# Designing a minibinder for a CYTH domain-containing protein

How can a helical binder grip a surface that mixes positive charge with exposed hydrophobic groups? This site, on a CYTH domain-containing protein from unclassified Elusimicrobiota, spreads lysines and arginines among phenylalanines and leucines across strands and loops. A partner must accommodate both kinds of chemistry.

Target sequence: MNNFISNDVSLDVLDTESVLEVTSKNVLGFKKRFKFFNAHFEYKNFLGRKRKVYYSLIEKIYYDKNKIKIKLYGKMFAITLCGVENSGENYEKLKKLTGF

Starting binder, 85 residues: NRHLRRLERSLRRLERIVRNDPRKMRRVRRIMRLARRGQFAEAAFEVIGLTASIVADTGNEAYDDDGDDAIDILNDALEELLAAQ

This is the structural model for those sequences.
Amino acid sequence: MNNFISNDVSLDVLDTESVLEVTSKNVLGFKKRFKFFNAHFEYKNFLGRKRKVYYSLIEKIYYDKNKIKIKLYGKMFAITLCGVENSGENYEKLKKLTGF
Amino acid sequence: NRHLRRLERSLRRLERIVRNDPRKMRRVRRIMRLARRGQFAEAAFEVIGLTASIVADTGNEAYDDDGDDAIDILNDALEELLAAQ
């Protein structure tokens, strides 16, 4: 008896469209594209691998030197969004969305 | 002066990622040496070269999630070097 499917289906039904999309560009020329949903965000890292992060895993979100930083529990380094258009405005939107 | 301190912090964080790779460790140390000598353009070129090396290794899965962190740290380092010029 396997109950895997019910948990995954419930998450998919709740978060079907992104609420906020942000593109990060760094000075090395790499891009990260972020999609923020009601309870999680997704992005492709510099390697093109899709990552999914639930907001419950976020320790803090902060703004430093025009960069948006998302620190996760148990991770040494924050996820960094640099070169974001209207970064201050997007930071405030992100805080409202996530509750931080 | 503040840029050099920030660069040093970034490079120490990068050392934690590449600690088991002697060739990359030597390149990290070289970046700091160049920057301490005021050779910021040369240090920046070495940052870019090390970035390319990490990207190449990530295709071999040696730097799975760590490679993404390393590139973020190298970007911070490059920003500090460009600001120090």

Every structure and every effect described here comes from computer prediction rather than measurement. Each step tests a mutation on the incumbent, the best design so far.

## 1. What does E80K, a charge reversal in helix 4, do?

The variant is expected to be a much weaker binder, and the incumbent stays. The binder's Glu80 forms a salt bridge with target Lys65, whereas the lysine variant has no reliable predicted pose. Turning an attraction into a repulsion is the likely cause.

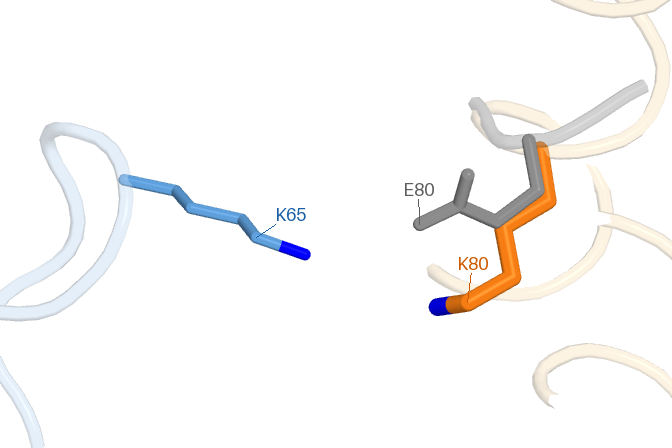
E80K near target Lys65, with the old side chain gray, the new one orange and target residues blue. Here and below, any dashes link polar atoms that lie close in one sampled model; the discussion ignores those that don't recur across predictions.

## 2. How does L78H in helix 4 fare?

Weaker binding is expected, so leucine stays. Both side chains rest against target Val27 and Leu28, but the more polar histidine probably suits them less well. Other contacts also go: binder Asp68's salt bridge to target Lys32, binder Asp72's packing against target Phe46, and binder Asn75's hydrogen bond to the target's Leu28 backbone.

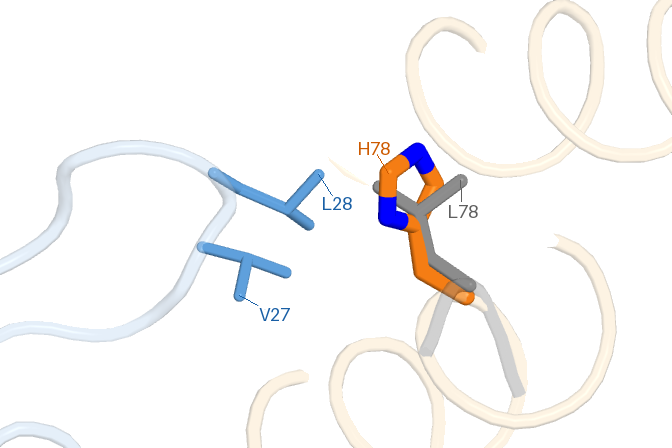
L78H beside target Val27 and Leu28.

## 3. What follows from V55M in helix 3?

Expected binding is about the same, and the mutation is not kept. Valine touches target Phe30, while the longer methionine also reaches target Phe46. Binder Thr51 and Asn75 lose their packing against target Leu28, which may cancel the gain.

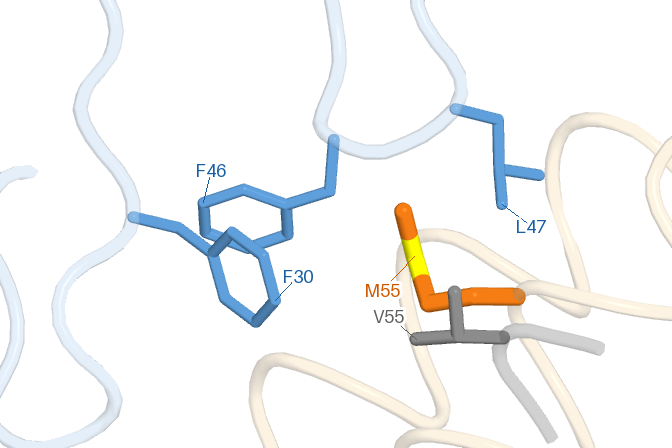
V55M with target Phe30, Phe46 and Leu47.

## 4. What happens when D72L removes a charge from helix 4?

This design is expected to be a far weaker binder and is dropped. Binder Asp72 pairs with target Lys32 and lies against target Phe46. With leucine, no dependable pose emerges, suggesting that hydrophobic bulk is a poor substitute for a small acid beside the lysine.

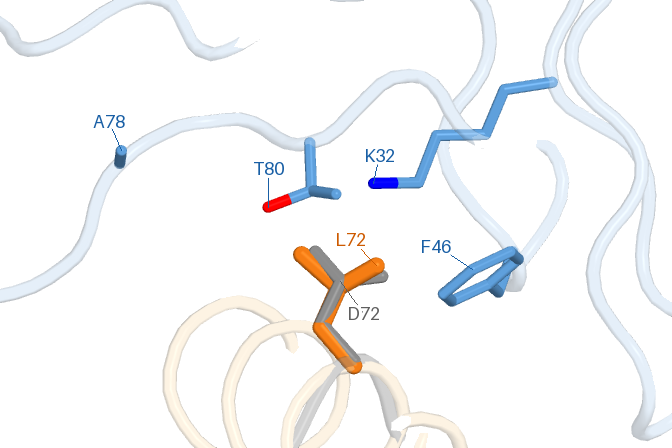
D72L, overlaid on the earlier design's pose, with target Lys32, Phe46, Ala78 and Thr80.

## 5. What is the effect of N75D in helix 4?

A weaker binder is expected, so the incumbent holds. Binder Asn75 touches target Asn26 and Leu28 and hydrogen-bonds to the backbone of target Val27 and Leu28. Aspartate loses the Leu28 contacts, and binder Ile71 leaves target Phe30.

New salt bridges join binder Asp75 to target Lys67 and binder Asp76 to target Lys69. They apparently cannot compensate for losing the amide, which can both donate and accept hydrogen bonds.

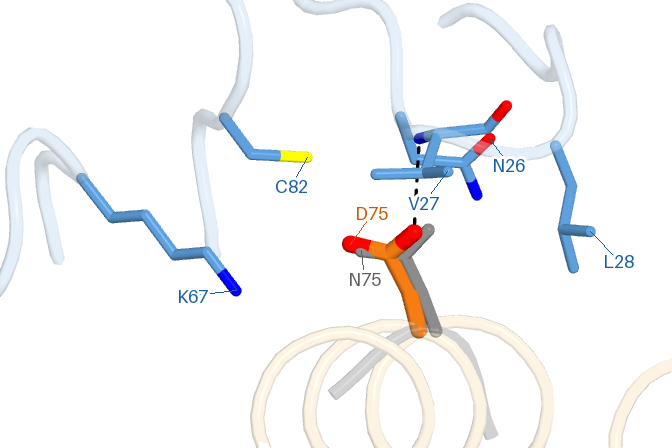
N75D among target Asn26, Val27, Leu28 and Lys67.

## 6. How does D72I in helix 4 compare with the incumbent?

It is expected to bind far more weakly and is set aside. Like leucine, isoleucine cannot reproduce the salt bridge to target Lys32, and it yields no trustworthy pose. The shared result points to lost charge or added bulk more than to branching pattern.

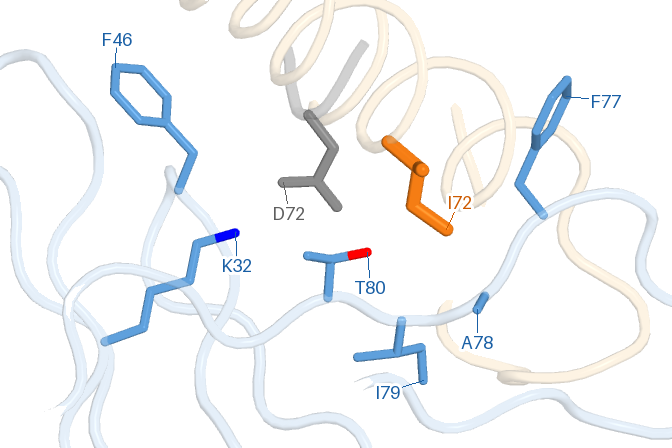
D72I with target Lys32, Phe46, Phe77 and Thr80.

## 7. What comes of R6Q in helix 1?

Expected binding hardly changes, and arginine stays. Binder Arg6 sits near the like charge of target Lys65, which the neutral glutamine only grazes. Binder Thr58 also loses contact with target Leu47. Any repulsion relieved seems minor or offset.

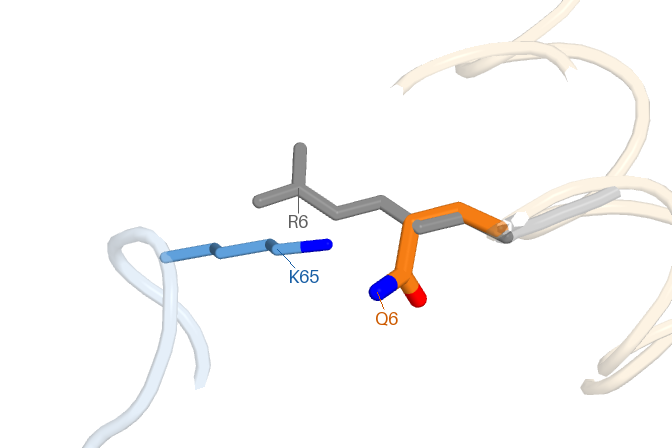
R6Q near target Lys65.

## 8. What does reversing a helix 1 charge with R16E do?

The variant is expected to be a comparable binder and is not adopted. Arginine and glutamate both lean on target Met76, so this contact probably uses the side chain's carbon stem, whatever the charge at its tip.

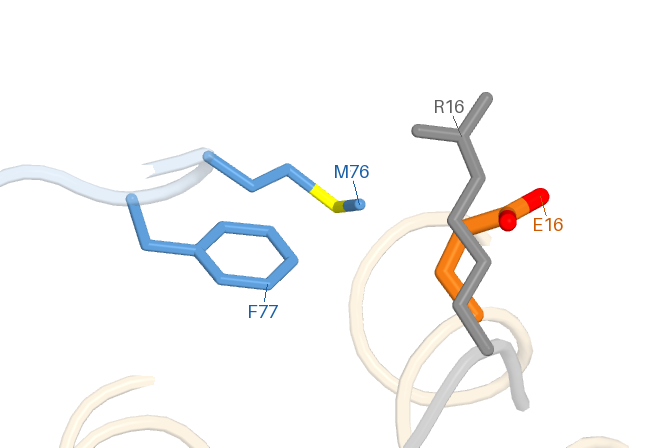
R16E beside target Met76 and Phe77.

## 9. How does V55W in helix 3 turn out?

Binding is expected to stay level, leaving the incumbent in place. Tryptophan gives up valine's contact with target Phe30 and instead hydrogen-bonds to the backbone of target Phe46. Together with methionine, this suggests a position that tolerates bulk without rewarding it.

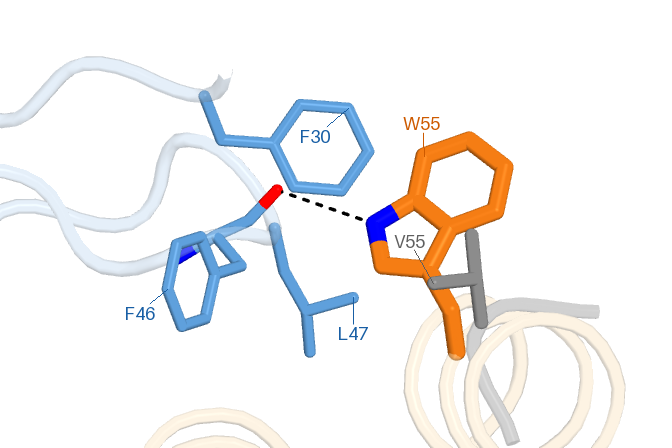
V55W with target Phe30, Phe46 and Leu47.

## 10. What happens with I71Q in helix 4?

A much weaker binder is expected, and isoleucine stays. Binder Ile71 nestles against target Phe30 and Phe46, while the glutamine variant cannot be placed with confidence. Burying an amide against these rings probably sacrifices a hydrophobic anchor and leaves polar atoms without partners.

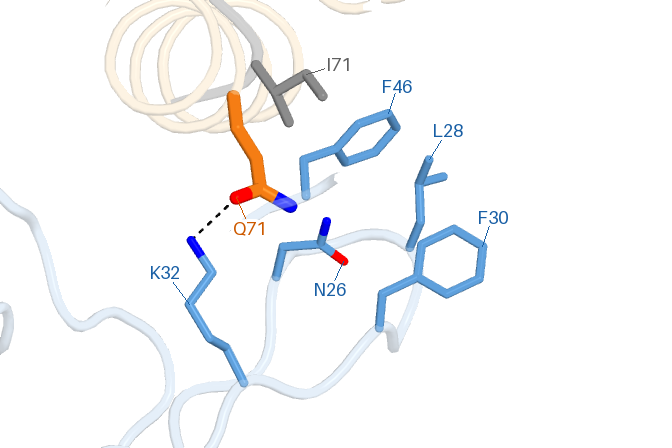
I71Q among target Leu28, Phe30, Lys32 and Phe46.

## 11. What is the result of R13E in helix 1?

Expected binding is essentially unchanged, so the mutation is not carried forward. Either side chain lies against target Phe77, apparently regardless of charge. Elsewhere, binder Gly59 gains a backbone hydrogen bond to target Arg49, while binder Thr51 loses touch with target Leu28.

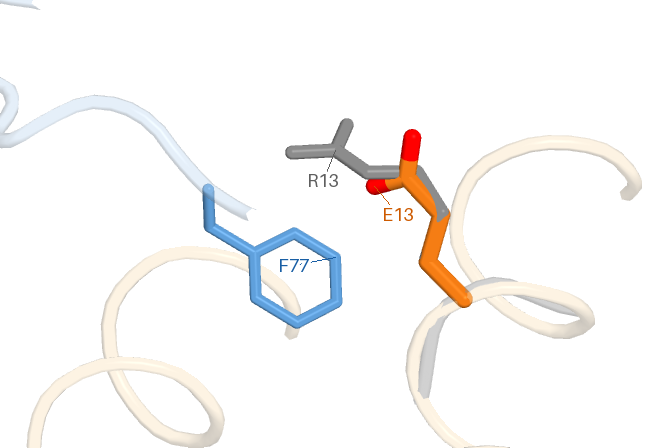
R13E beside target Phe77.

## 12. What does lengthening a helix 4 acid with D64E do?

This variant is expected to be a much stronger binder and becomes the incumbent. Both acids form a salt bridge with target Arg49, and the only other change is that binder Asp72 stops touching target Phe46. Glutamate's extra methylene may improve the bridge's geometry, and its greater helix propensity may steady the binder. The contacts alone do not explain so large a gain.

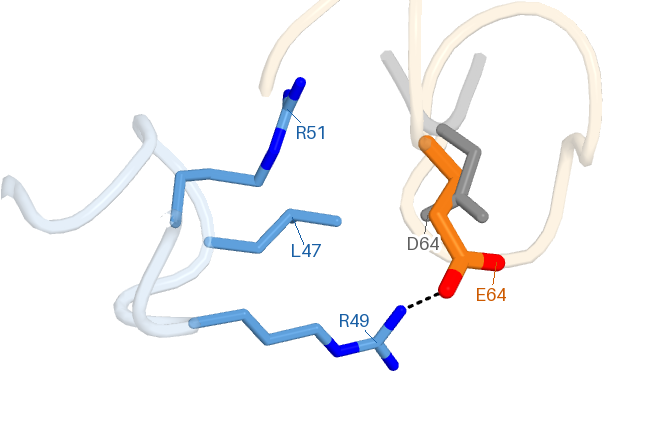
D64E with target Leu47, Arg49 and Arg51.

## 13. How does D69Q in helix 4 fare alongside D64E?

Far weaker binding is expected, so aspartate stays. Glutamine touches target Phe77 just as binder Asp69 does, but binder Asn75 loses its packing and backbone hydrogen bond with target Leu28. The short acid may suit this positively charged surface better than a longer, neutral amide.

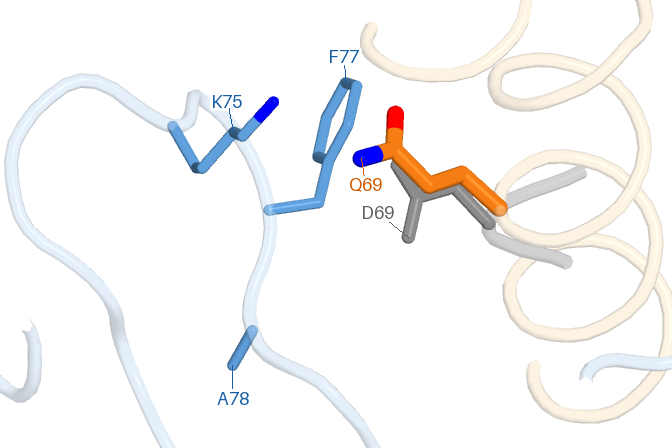
D69Q with target Lys75, Phe77 and Ala78.

## 14. What follows when D66F puts a ring on helix 4?

The design is expected to be a stronger binder, and the incumbent now carries D64E+D66F. Binder Asp66 only brushes target Lys75, whereas phenylalanine settles against target Phe77. Trading a little-used charge for aromatic packing plausibly outweighs binder Asp68's lost packing against target Phe46.

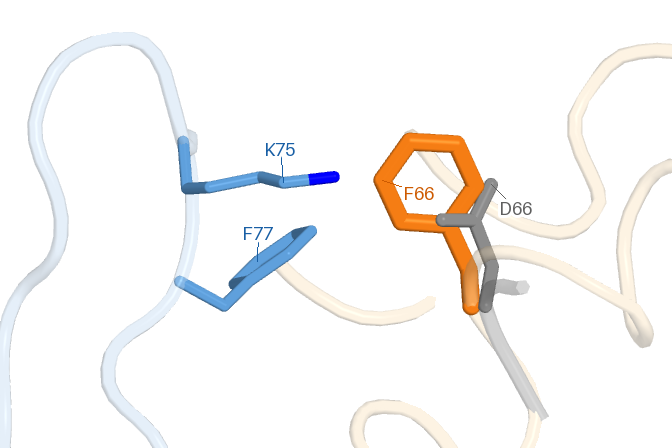
D66F with target Lys75 and Phe77.

## 15. What does D69Q do with D66F also present?

Again a far weaker binder is expected, and the mutation is discarded. Contact with target Phe77 persists, and this time nothing is lost elsewhere, so the changes at binder Asn75 in step 13 cannot be the general explanation. Aspartate's charge or size seems to matter in a way the contacts do not reveal.

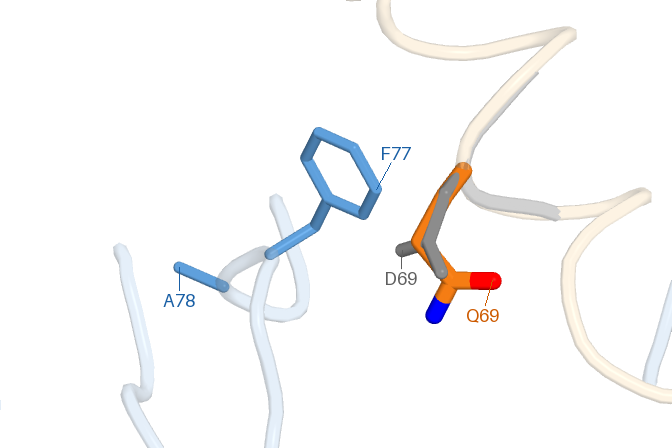
D69Q beside target Phe77 and Ala78.

## 16. How does D72V in helix 4 affect the incumbent?

The result is expected to be a weaker binder and is not kept. In this incumbent, binder Asp72 only skims target Lys32, Ala78 and Thr80, while valine packs against that threonine. Even without a steady salt bridge, an acid seems to suit this spot better. The milder penalty than with leucine or isoleucine could reflect valine's smaller size or the changed incumbent.

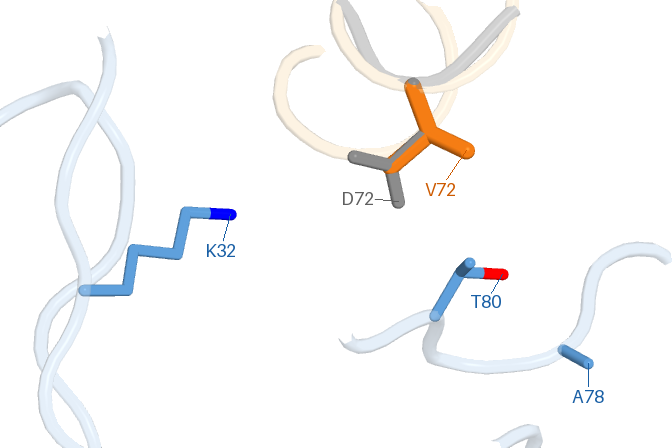
D72V with target Lys32, Ala78 and Thr80.

## 17. What does lengthening a helix 4 acid with D68E do?

Binding is expected to weaken, so aspartate remains. Binder Asp68 pairs with target Lys32, touches target Asn45 and hydrogen-bonds to the target's Phe46 backbone. Glutamate keeps the salt bridge, packs against target Lys32, Tyr43 and Phe46, and hydrogen-bonds to that tyrosine. However, it loses the Asn45 contact and the backbone bond, and binder Arg13 comes near the like charge of target Lys69. The shorter reach probably fits better here.

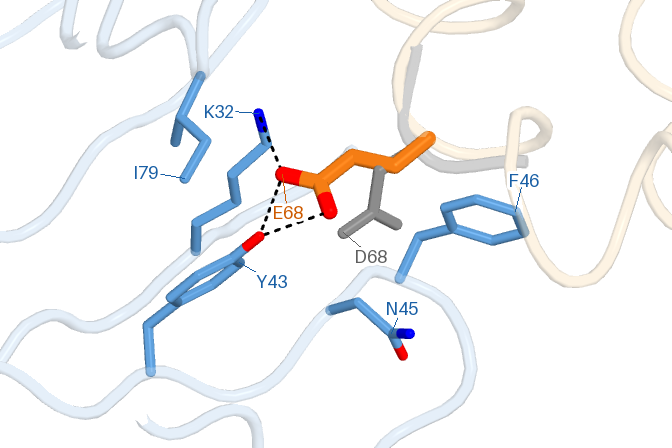
D68E among target Lys32, Tyr43, Asn45 and Phe46.

## 18. What comes of E46L in helix 3?

An equivalent binder is expected, and the incumbent stands. Neither glutamate nor leucine makes lasting contact with the target, consistent with a position outside the interface.

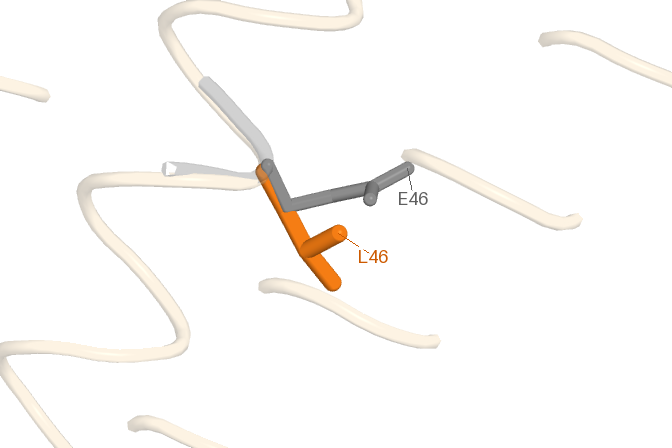
E46L, with no target residue close enough to draw.

## 19. What is the effect of N60S in the loop before helix 4?

The variant is expected to be a weaker binder and is not adopted. Neither side chain steadily touches the target, and binder Thr58 and Asp68 actually gain packing against target Leu47 and Phe46, respectively. These contacts do not explain the decline, though asparagine may help shape the loop.

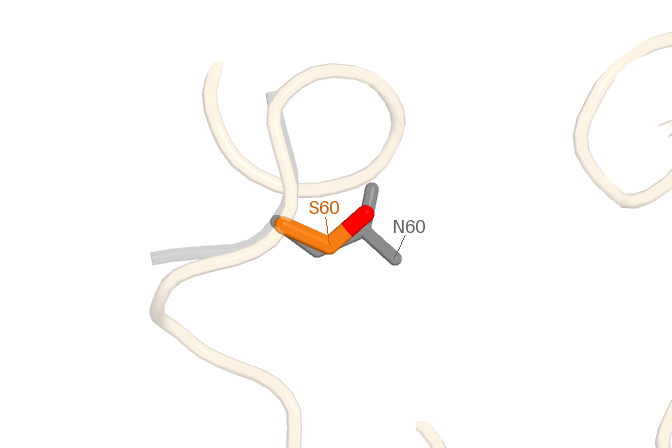
N60S, with no target residue near enough to show.

## The resulting design

The best design overall carries D64E+D66F. It has a confidently predicted interface and is expected to be a much stronger binder than the starting design.

Final sequence: NRHLRRLERSLRRLERIVRNDPRKMRRVRRIMRLARRGQFAEAAFEVIGLTASIVADTGNEAYEDFGDDAIDILNDALEELLAAQ

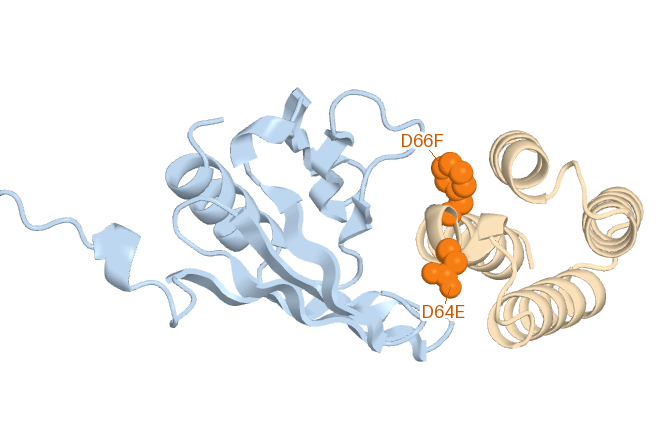
The final complex, with the target pale blue, the binder pale orange and the D64E+D66F side chains as orange spheres.

## What this target wants

The predictions favor an interface carried by helix 4, with acids of well-matched length. Binder Glu64 suits target Arg49, while the shorter Asp68 suits target Lys32 and the Phe46 backbone. Aspartate is also preferred at binder positions 69 and 72, even without steady salt bridges. Binder Asp76 and Glu79 pair with target Lys67, though neither is tested.

Among these charges, the predictions favor hydrophobic side chains: binder Ile71 against target Phe30 and Phe46, Leu78 against target Val27 and Leu28, and Phe66 against target Phe77. Binder Asn75 supplies an amide for the backbone of target Val27 and Leu28. Binder positions 6, 13, 16, 46 and 55 tolerate the replacements tried.

On the binder, the predictions argue against lysine at 80, hydrophobic residues at 72, glutamine at 69 or 71, histidine at 78, aspartate at 75, glutamate at 68 and serine at 60. They favor matching each side chain's length and polarity to its surroundings over simply adding contacts.